# Side-chain changes in a minibinder against the ascorbate-specific PTS IIA component

The target was the ascorbate-specific IIA component of the PTS system from Enterobacterales.

Target sequence: MSIDAILDQRWQYCHQPLSWRHAIHLACQPLISESKVNASYPLHIIDALKQDKQDFVVSEGVLLVFAQPENGVISKRGEASVLKCDKPVVLQNGSEVSLIIVLSAGTQAEMNTLHQQIEGWLEMNNCREHLMQATSQNMLGSRIQAGSRMH

Starting binder sequence: MTESEKVQEKIEEVLRLMRDGKLSSEADYQALMELFRQFIDAARAEGKQNFEIGNMIVEIVGDTAQNIPLIEIIFQRLFKLFPAVMN

Backbone model:
């Protein structure tokens, strides 16, 4: 499945400082509004971040988060949503992130595939750097669309 | 105490009662949303911007309710009723 289909136009740019819990809720809203996950999904992600048992920061400034399939996933295929923040979001452990990508999938195997596909996308053709440089909703969208066409 | 702080205390009391199973009716949820509206109005009058208010609401609910099914219902209503603050 293509990156374009996985994202399905679900990206947001936020100019204002967000607390990390608020950022997770906001990042999940496109998936919730499209019935890809239920409204408990961000709460399960927040619990996983509080437990701090695995590292969801995949590179400097980039948070790639998910919860388990049984924790509110409705759509069985891989889905994703992007939130880019103008001001860094400070996680409970002190890490600063500006690009938050929420993933959902119907099985652990599909999540593993989705996770690898999104990481590969971010690494190709300076995609991560281009997204990190976005300063508006329109710029973020243009950069995502350019990156997804190449992948 | 500021007006928004007085309303926040009322919200926290209602949230604790809901967490403990002592309030659960549709009327109780509607009363809670009215308290959030009062909180938003008071915070705006005190000079808070919408993003500050949204950050405060998320922390109040998460810290006080501590119950995923309850928090889920509350956030669904908050995002629907107060998008200027929550989005």
């Amino acid at each position: 499945m293509s990156i374009d289909a996985i994202l399905d136009q679900r990206w947001q740019y936020c100019h204002q400082p967000l607390s990390w819990r608020h950022a997770i809720h906001l990042a999940c809203q496109p998936l919730i509004s499209e019935s890809k996950v239920n409204a408990s999904y961000p709460l399960h992600i927040i619990d996983a971040l509080k437990q701090d048992k695995q590292d969801f920061v995949v590179s400097e400034g980039v948070l790639l988060v998910f919860a388990q399939p049984e924790n509110g996933v409705i759509s069985k295929r891989g889905e994703a949503s992007v939130l880019k923040c103008d001001k860094p979001v400070v996680l409970q452990n002190g890490s600063e992130v500006s690009l938050i990508i929420v993933l959902s999938a119907g099985t652990q195997a599909e999540m593993n595939t989705l996770h690898q596909q999104i990481e590969g996308w971010l690494e190709m053709n300076n995609c991560r750097e281009h997204l990190m440089q976005a300063t508006s909703q329109n710029m973020l969208g243009s950069r995502i669309q350019a990156g997804s066409r190449m992948h | 105490m500021t007006e928004s702080e007085k309303v926040q205390e009322k919200i926290e009391e209602v949230l604790r009662l809901m967490r403990d199973g002592k309030l659960s009716s549709e009327a109780d949820y509607q009363a809670l949303m009215e308290l959030f509206r009062q909180f938003i109005d008071a915070a705006r009058a005190e000079g808070k911007q919408n993003f500050e208010i949204g950050n405060m609401i998320v922390e109040i609910v998460g810290d006080t309710a501590q119950n995923i099914p309850l928090i889920e219902i509350i956030f669904q209503r908050l995002f629907k009723l107060f998008p200027a603050v929550m989005n």

All structures and binding changes were computed rather than measured, and reflect how a predictive model judged each variant's interface.

## 1. G54→R

With G54→R in binder helix 3, the mutant greatly underperformed the starting design in silico. G54 had only grazed target H22, and the arginine mutant could not be placed reliably on the target. Glycine has no side chain, so this spot may have lacked room for a long, charged one.

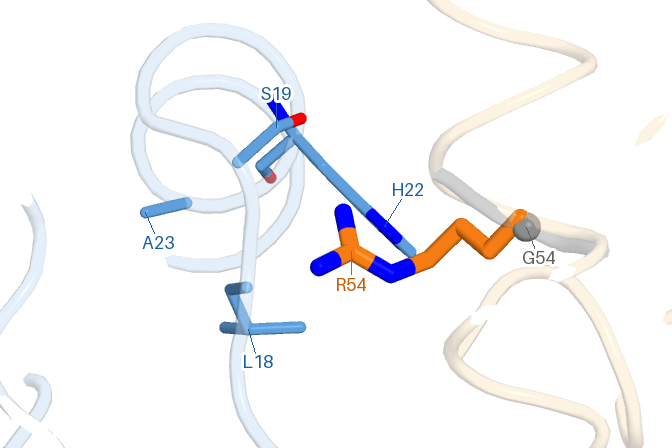
G54→R laid onto the earlier pose, with the old residue gray, the new one orange and target L18, S19, H22 and A23 blue. Throughout, dashed lines are the polar contacts of just the one model drawn; some don't hold up in repeat predictions, and the text doesn't count them.

## 2. F51→I

F51→I, also in helix 3, underperformed by a wide margin in silico. The phenylalanine had rested against target loop residues Q16 and P17. Isoleucine touched Q16 and L18 instead, while binder N55 gained a backbone hydrogen bond to target H22. Aromatic rings stack well on proline, and the new contacts apparently could not replace that pairing.

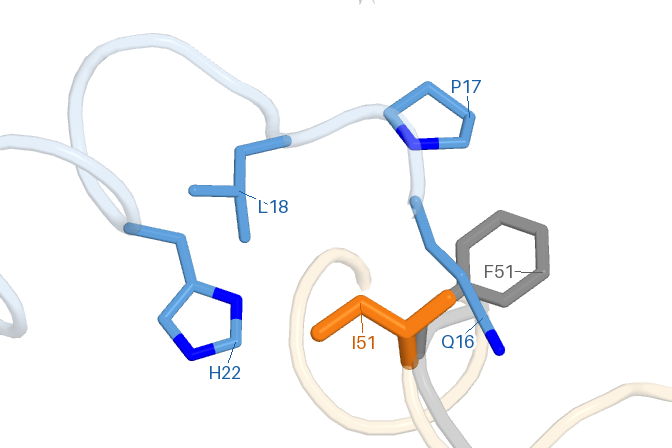
F51→I beside target Q16, P17, L18 and H22.

## 3. E72→Y

The helix 4 mutation E72→Y underperformed the starting design in silico. Glutamate had lain against target A39 and S40, whereas tyrosine reached only A39. Binder E59 gained some packing against target R21, but the bulky ring may have fitted poorly beside the two small target residues.

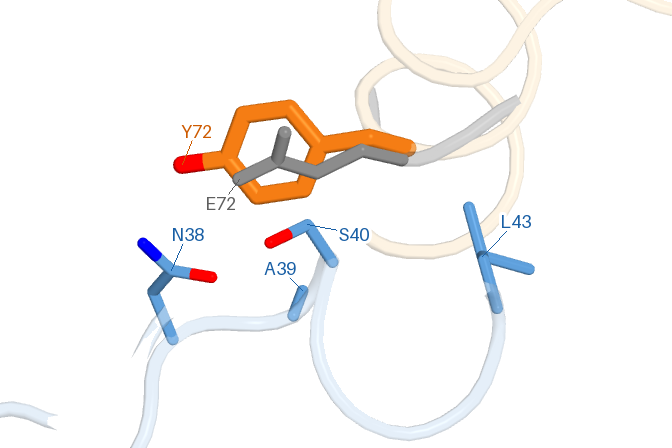
E72→Y with target N38, A39, S40 and L43.

## 4. E59→L

In silico, the helix 3 mutant E59→L underperformed severely. E59 had formed a salt bridge with target R21, and with leucine the model found no dependable binding arrangement. Taking a negative partner away from the arginine was the likely cost.

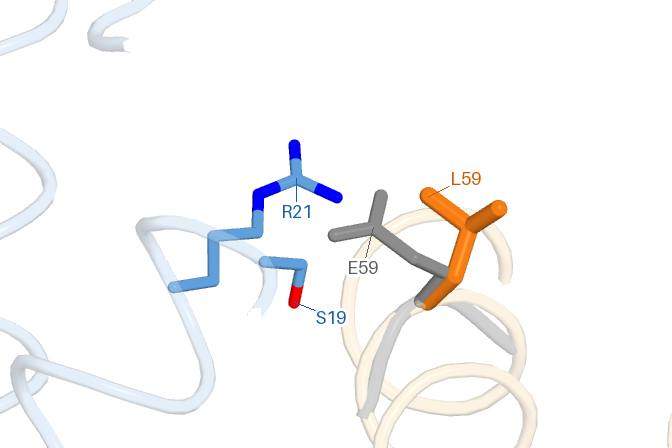
E59→L superimposed on the earlier pose, near target S19 and R21.

## 5. F79→N

F79→N in helix 4 underperformed heavily in silico. The ring had covered H25 and Q29 on a target helix, and the mutant's position on the target was uncertain. Asparagine is polar and a poor helix former, and either property could have mattered.

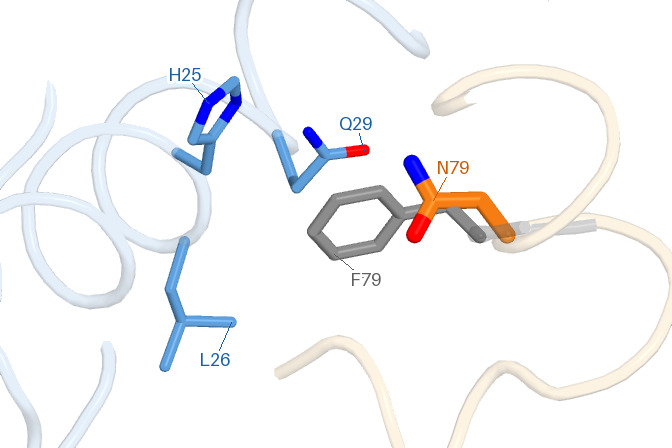
F79→N laid onto the earlier pose, with target H25, L26 and Q29.

## 6. N87→F

Changing the binder's last residue, N87→F, gave a mutant that strongly underperformed in silico. This loop asparagine had scarcely reached target L26. Although phenylalanine can pack well against leucine, no trustworthy complex emerged, and the old contact did not explain so large a drop.

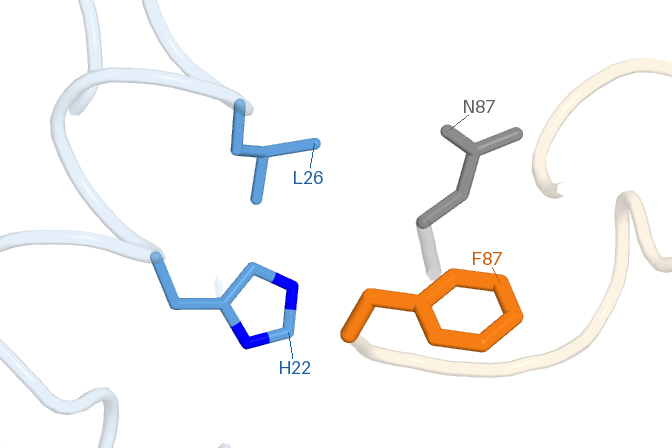
N87→F overlaid on the earlier pose, near target H22 and L26.

## 7. E59→D

E59→D in helix 3 outperformed the starting design in silico and became the best design so far. Aspartate kept the salt bridge with target R21 and added a hydrogen bond to target S19. Being one carbon shorter, it seemed to hold the same charge where both partners could reach it. The mutation was carried forward.

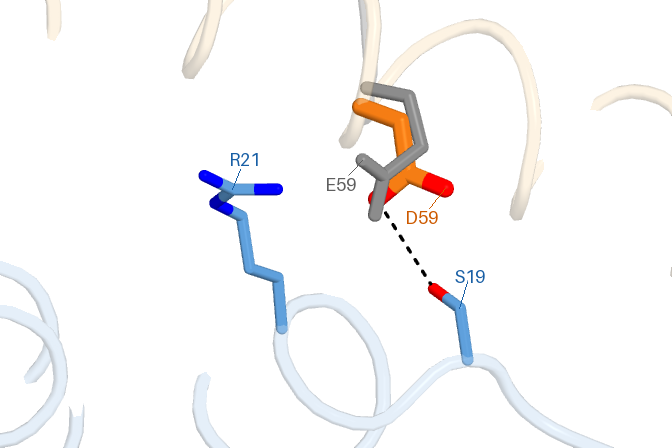
E59→D beside target S19 and R21.

## 8. D59→N

At the same position, D59→N greatly underperformed the best design so far in silico. Aspartate had engaged target S19 and R21, but the asparagine mutant had no convincing placement. The two side chains are nearly the same size, so this result, together with the leucine mutant, pointed to a need for negative charge.

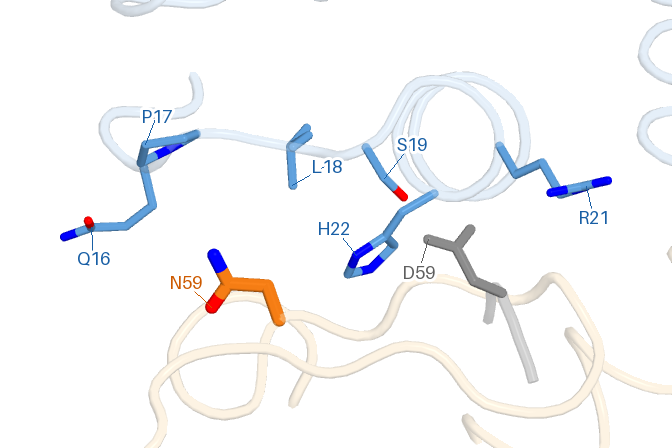
D59→N laid onto the earlier pose, among target Q16, P17, L18, S19, R21 and H22.

## 9. N55→E

The helix 3 mutant N55→E underperformed sharply in silico. N55 had hydrogen-bonded to the target backbone at P17 and S19, nestled against L18 and S19, and also hydrogen-bonded to H22. With glutamate, the complex could not be modelled with confidence. An amide can both donate and accept hydrogen bonds, while a carboxylate only accepts them, which probably made it a poor match for this loop.

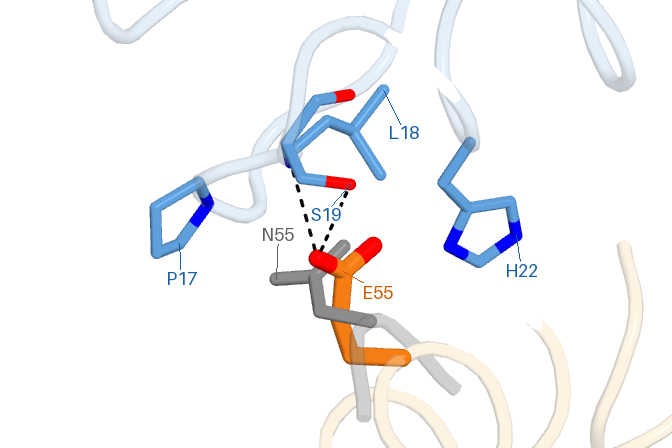
N55→E with target P17, L18, S19 and H22.

## 10. D63→L

D63→L in helix 3 roughly matched the best design so far in silico and was not kept. Leucine lay against target R21 in place of the aspartate's salt bridge, and binder D59 lost its own bridge to that arginine. Nonpolar contact with the arginine's long side chain may have offset these losses.

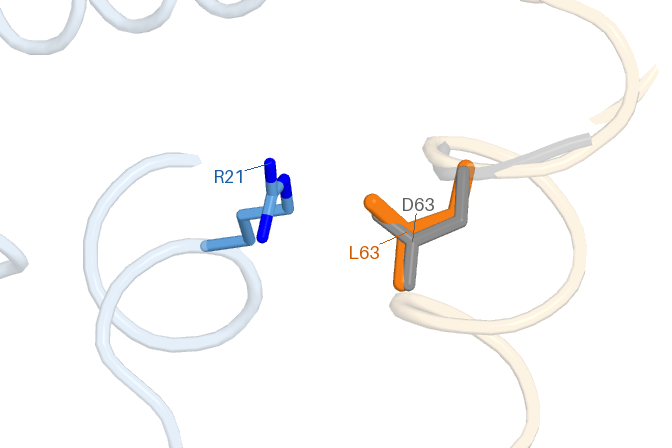
D63→L next to target R21.

## 11. I68→Q

With I68→Q in helix 4, the binder underperformed by a large margin in silico. Isoleucine had sat against L43 and H44 on a target helix, and the glutamine mutant found no reliable seat. A polar amide was presumably a poor substitute for hydrocarbon beside the target's leucine.

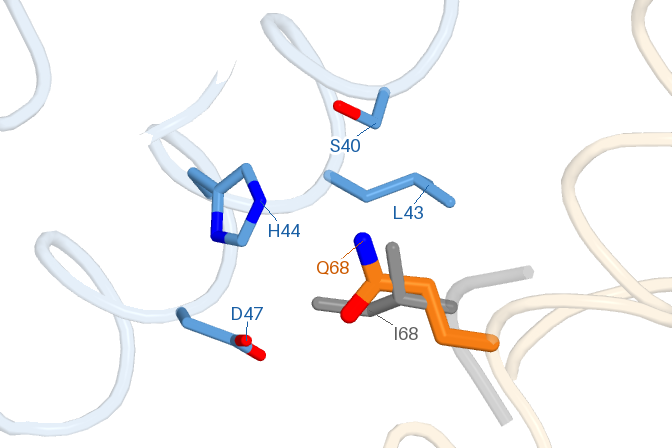
I68→Q with target S40, L43, H44 and D47.

## 12. F51→D

The helix 3 mutation F51→D severely underperformed in silico. Aspartate kept contact with target Q16 but lost P17, as isoleucine had. Two chemically different replacements thus shared the same loss, supporting the inference that a ring against the proline mattered.

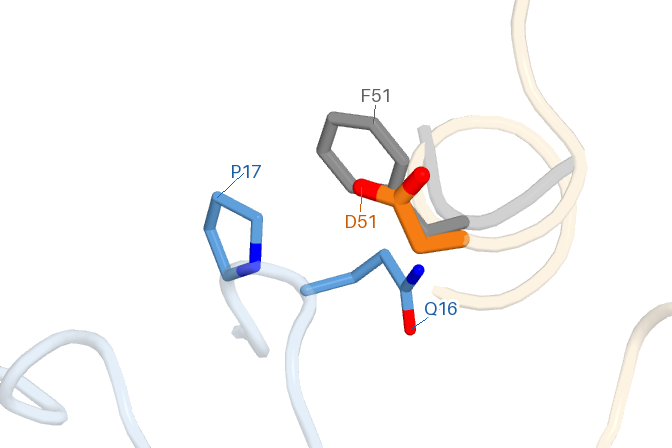
F51→D beside target Q16 and P17.

## 13. N55→Y

In silico, N55→Y in helix 3 greatly underperformed the best design so far. It removed the amide that had bonded to target P17, S19 and H22, and left the binding geometry uncertain. Like glutamate, tyrosine was probably unable to reproduce that compact network, and its bulk may have crowded the loop.

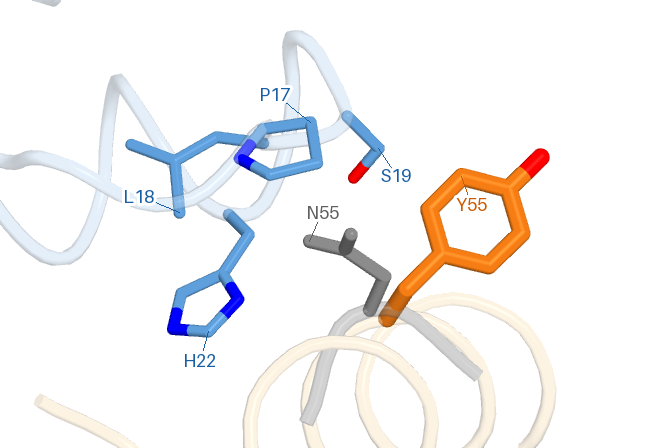
N55→Y near target P17, L18, S19 and H22.

## 14. F79→V

F79→V in helix 4 performed about level with the best design so far in silico and was not retained. Valine made no lasting target contact where the ring had met H25 and Q29, and binder D59 lost its salt bridge to target R21.

The ring's contacts therefore seemed dispensable, so asparagine's earlier drop more likely came from its own chemistry. The result also cautioned against explaining the charge preference at position 59 by one modelled salt bridge alone.

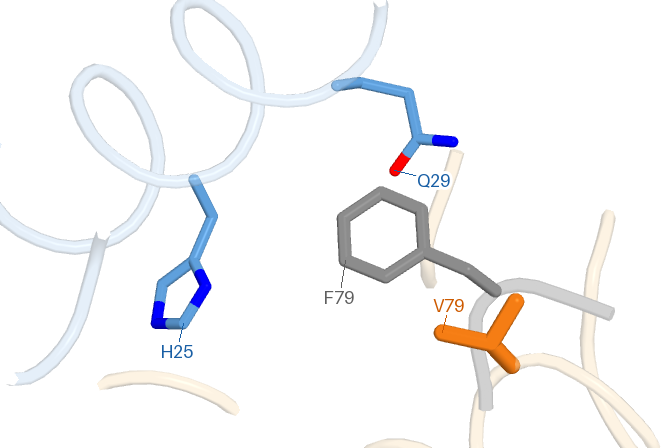
F79→V with target H25 and Q29.

## 15. I68→W

The helix 4 mutant I68→W was on a par with the best design so far in silico, so isoleucine stayed. Tryptophan preserved the contacts with target L43 and H44 and extended to D47. Taken with the glutamine mutant, this suggested that the position needed hydrophobic character but gained little from extra size.

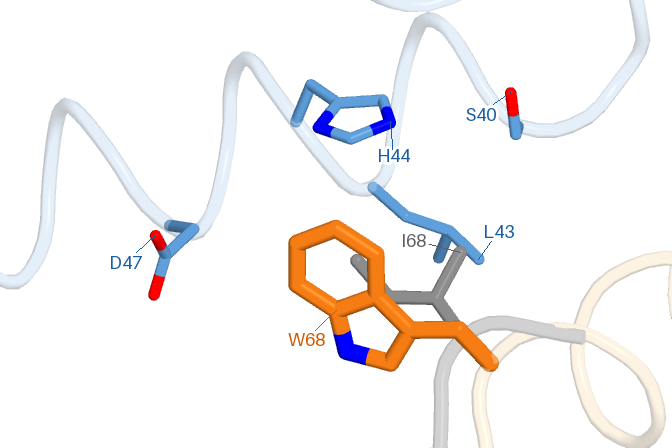
I68→W beside target S40, L43, H44 and D47.

## 16. V58→K

V58→K in helix 3 underperformed heavily in silico. Lysine retained valine's contacts with target R21 and H22 and added H25. In binder helix 4, I68 gained contact with target D47, but E72 and Q76 both lost target A39, and F79 lost target H25. A long, positive side chain beside an arginine may have been unfavorable in itself and may also have shifted the neighboring helix.

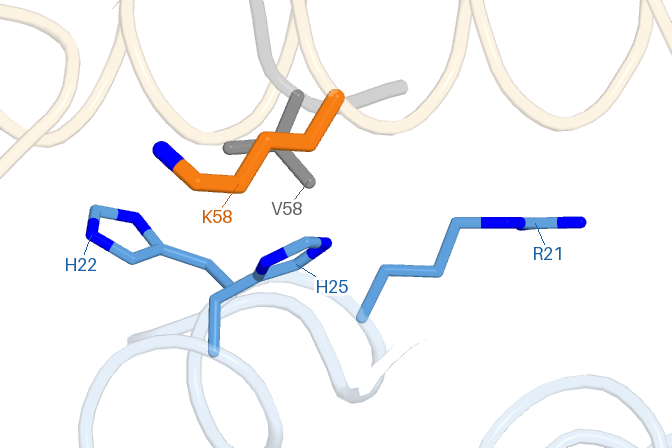
V58→K with target R21, H22 and H25.

## 17. E72→A

With E72→A in helix 4, the mutant far outperformed the best design so far in silico and replaced it. Alanine touched target A39 and S40 just as glutamate had, and binder N55 gained a further hydrogen bond to target S19. Given the result with tyrosine, a small, helix-favoring residue may have let the surfaces settle together more comfortably, though removing the charge could also have helped.

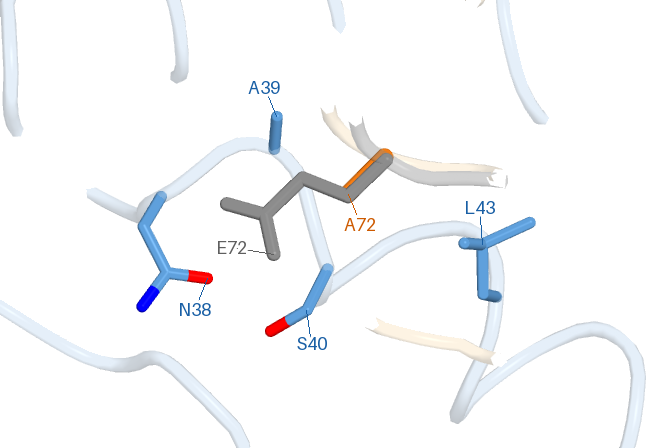
E72→A near target N38, A39, S40 and L43.

## The final design and what the predictions favored

The overall best design carried E59→D and E72→A. It far outperformed the starting design in silico, and its interface was predicted with confidence.

Final binder sequence: MTESEKVQEKIEEVLRLMRDGKLSSEADYQALMELFRQFIDAARAEGKQNFEIGNMIVDIVGDTAQNIPLIAIIFQRLFKLFPAVMN

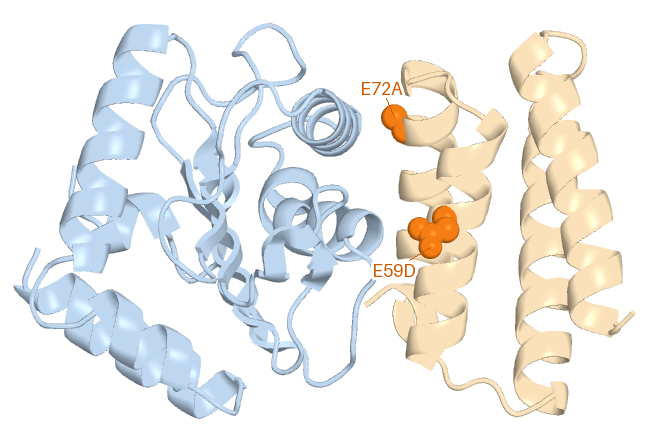
The whole final complex, with the target pale blue, the binder pale orange and the side chains from E59→D and E72→A as orange spheres.

On binder helix 3, the predictions favored an aromatic ring at 51 against target Q16 and P17, and asparagine at 55 to bond with the target's loop backbone and H22. They preferred glycine at 54 and a compact, nonpolar valine at 58 to the long, positive residues tried there. Position 59 did best with a short acid facing target R21. In the final model, D59 kept that salt bridge, although its hydrogen bond to target S19 no longer appeared. Position 63 accepted either aspartate or leucine.

On helix 4, the predictions favored a hydrophobic residue at 68 against target L43 and H44, a small one at 72 against target A39 and S40, and a nonpolar one at 79. Binder I71, F75, Q76 and the loop residue M86 also met the target, but their preferences went untested.

For predicted binding, the changes to avoid were losing the ring at 51, replacing the amide at 55, neutralizing 59, placing polar amides at 68 or 79, and adding bulk at 54, 58, 72 or 87.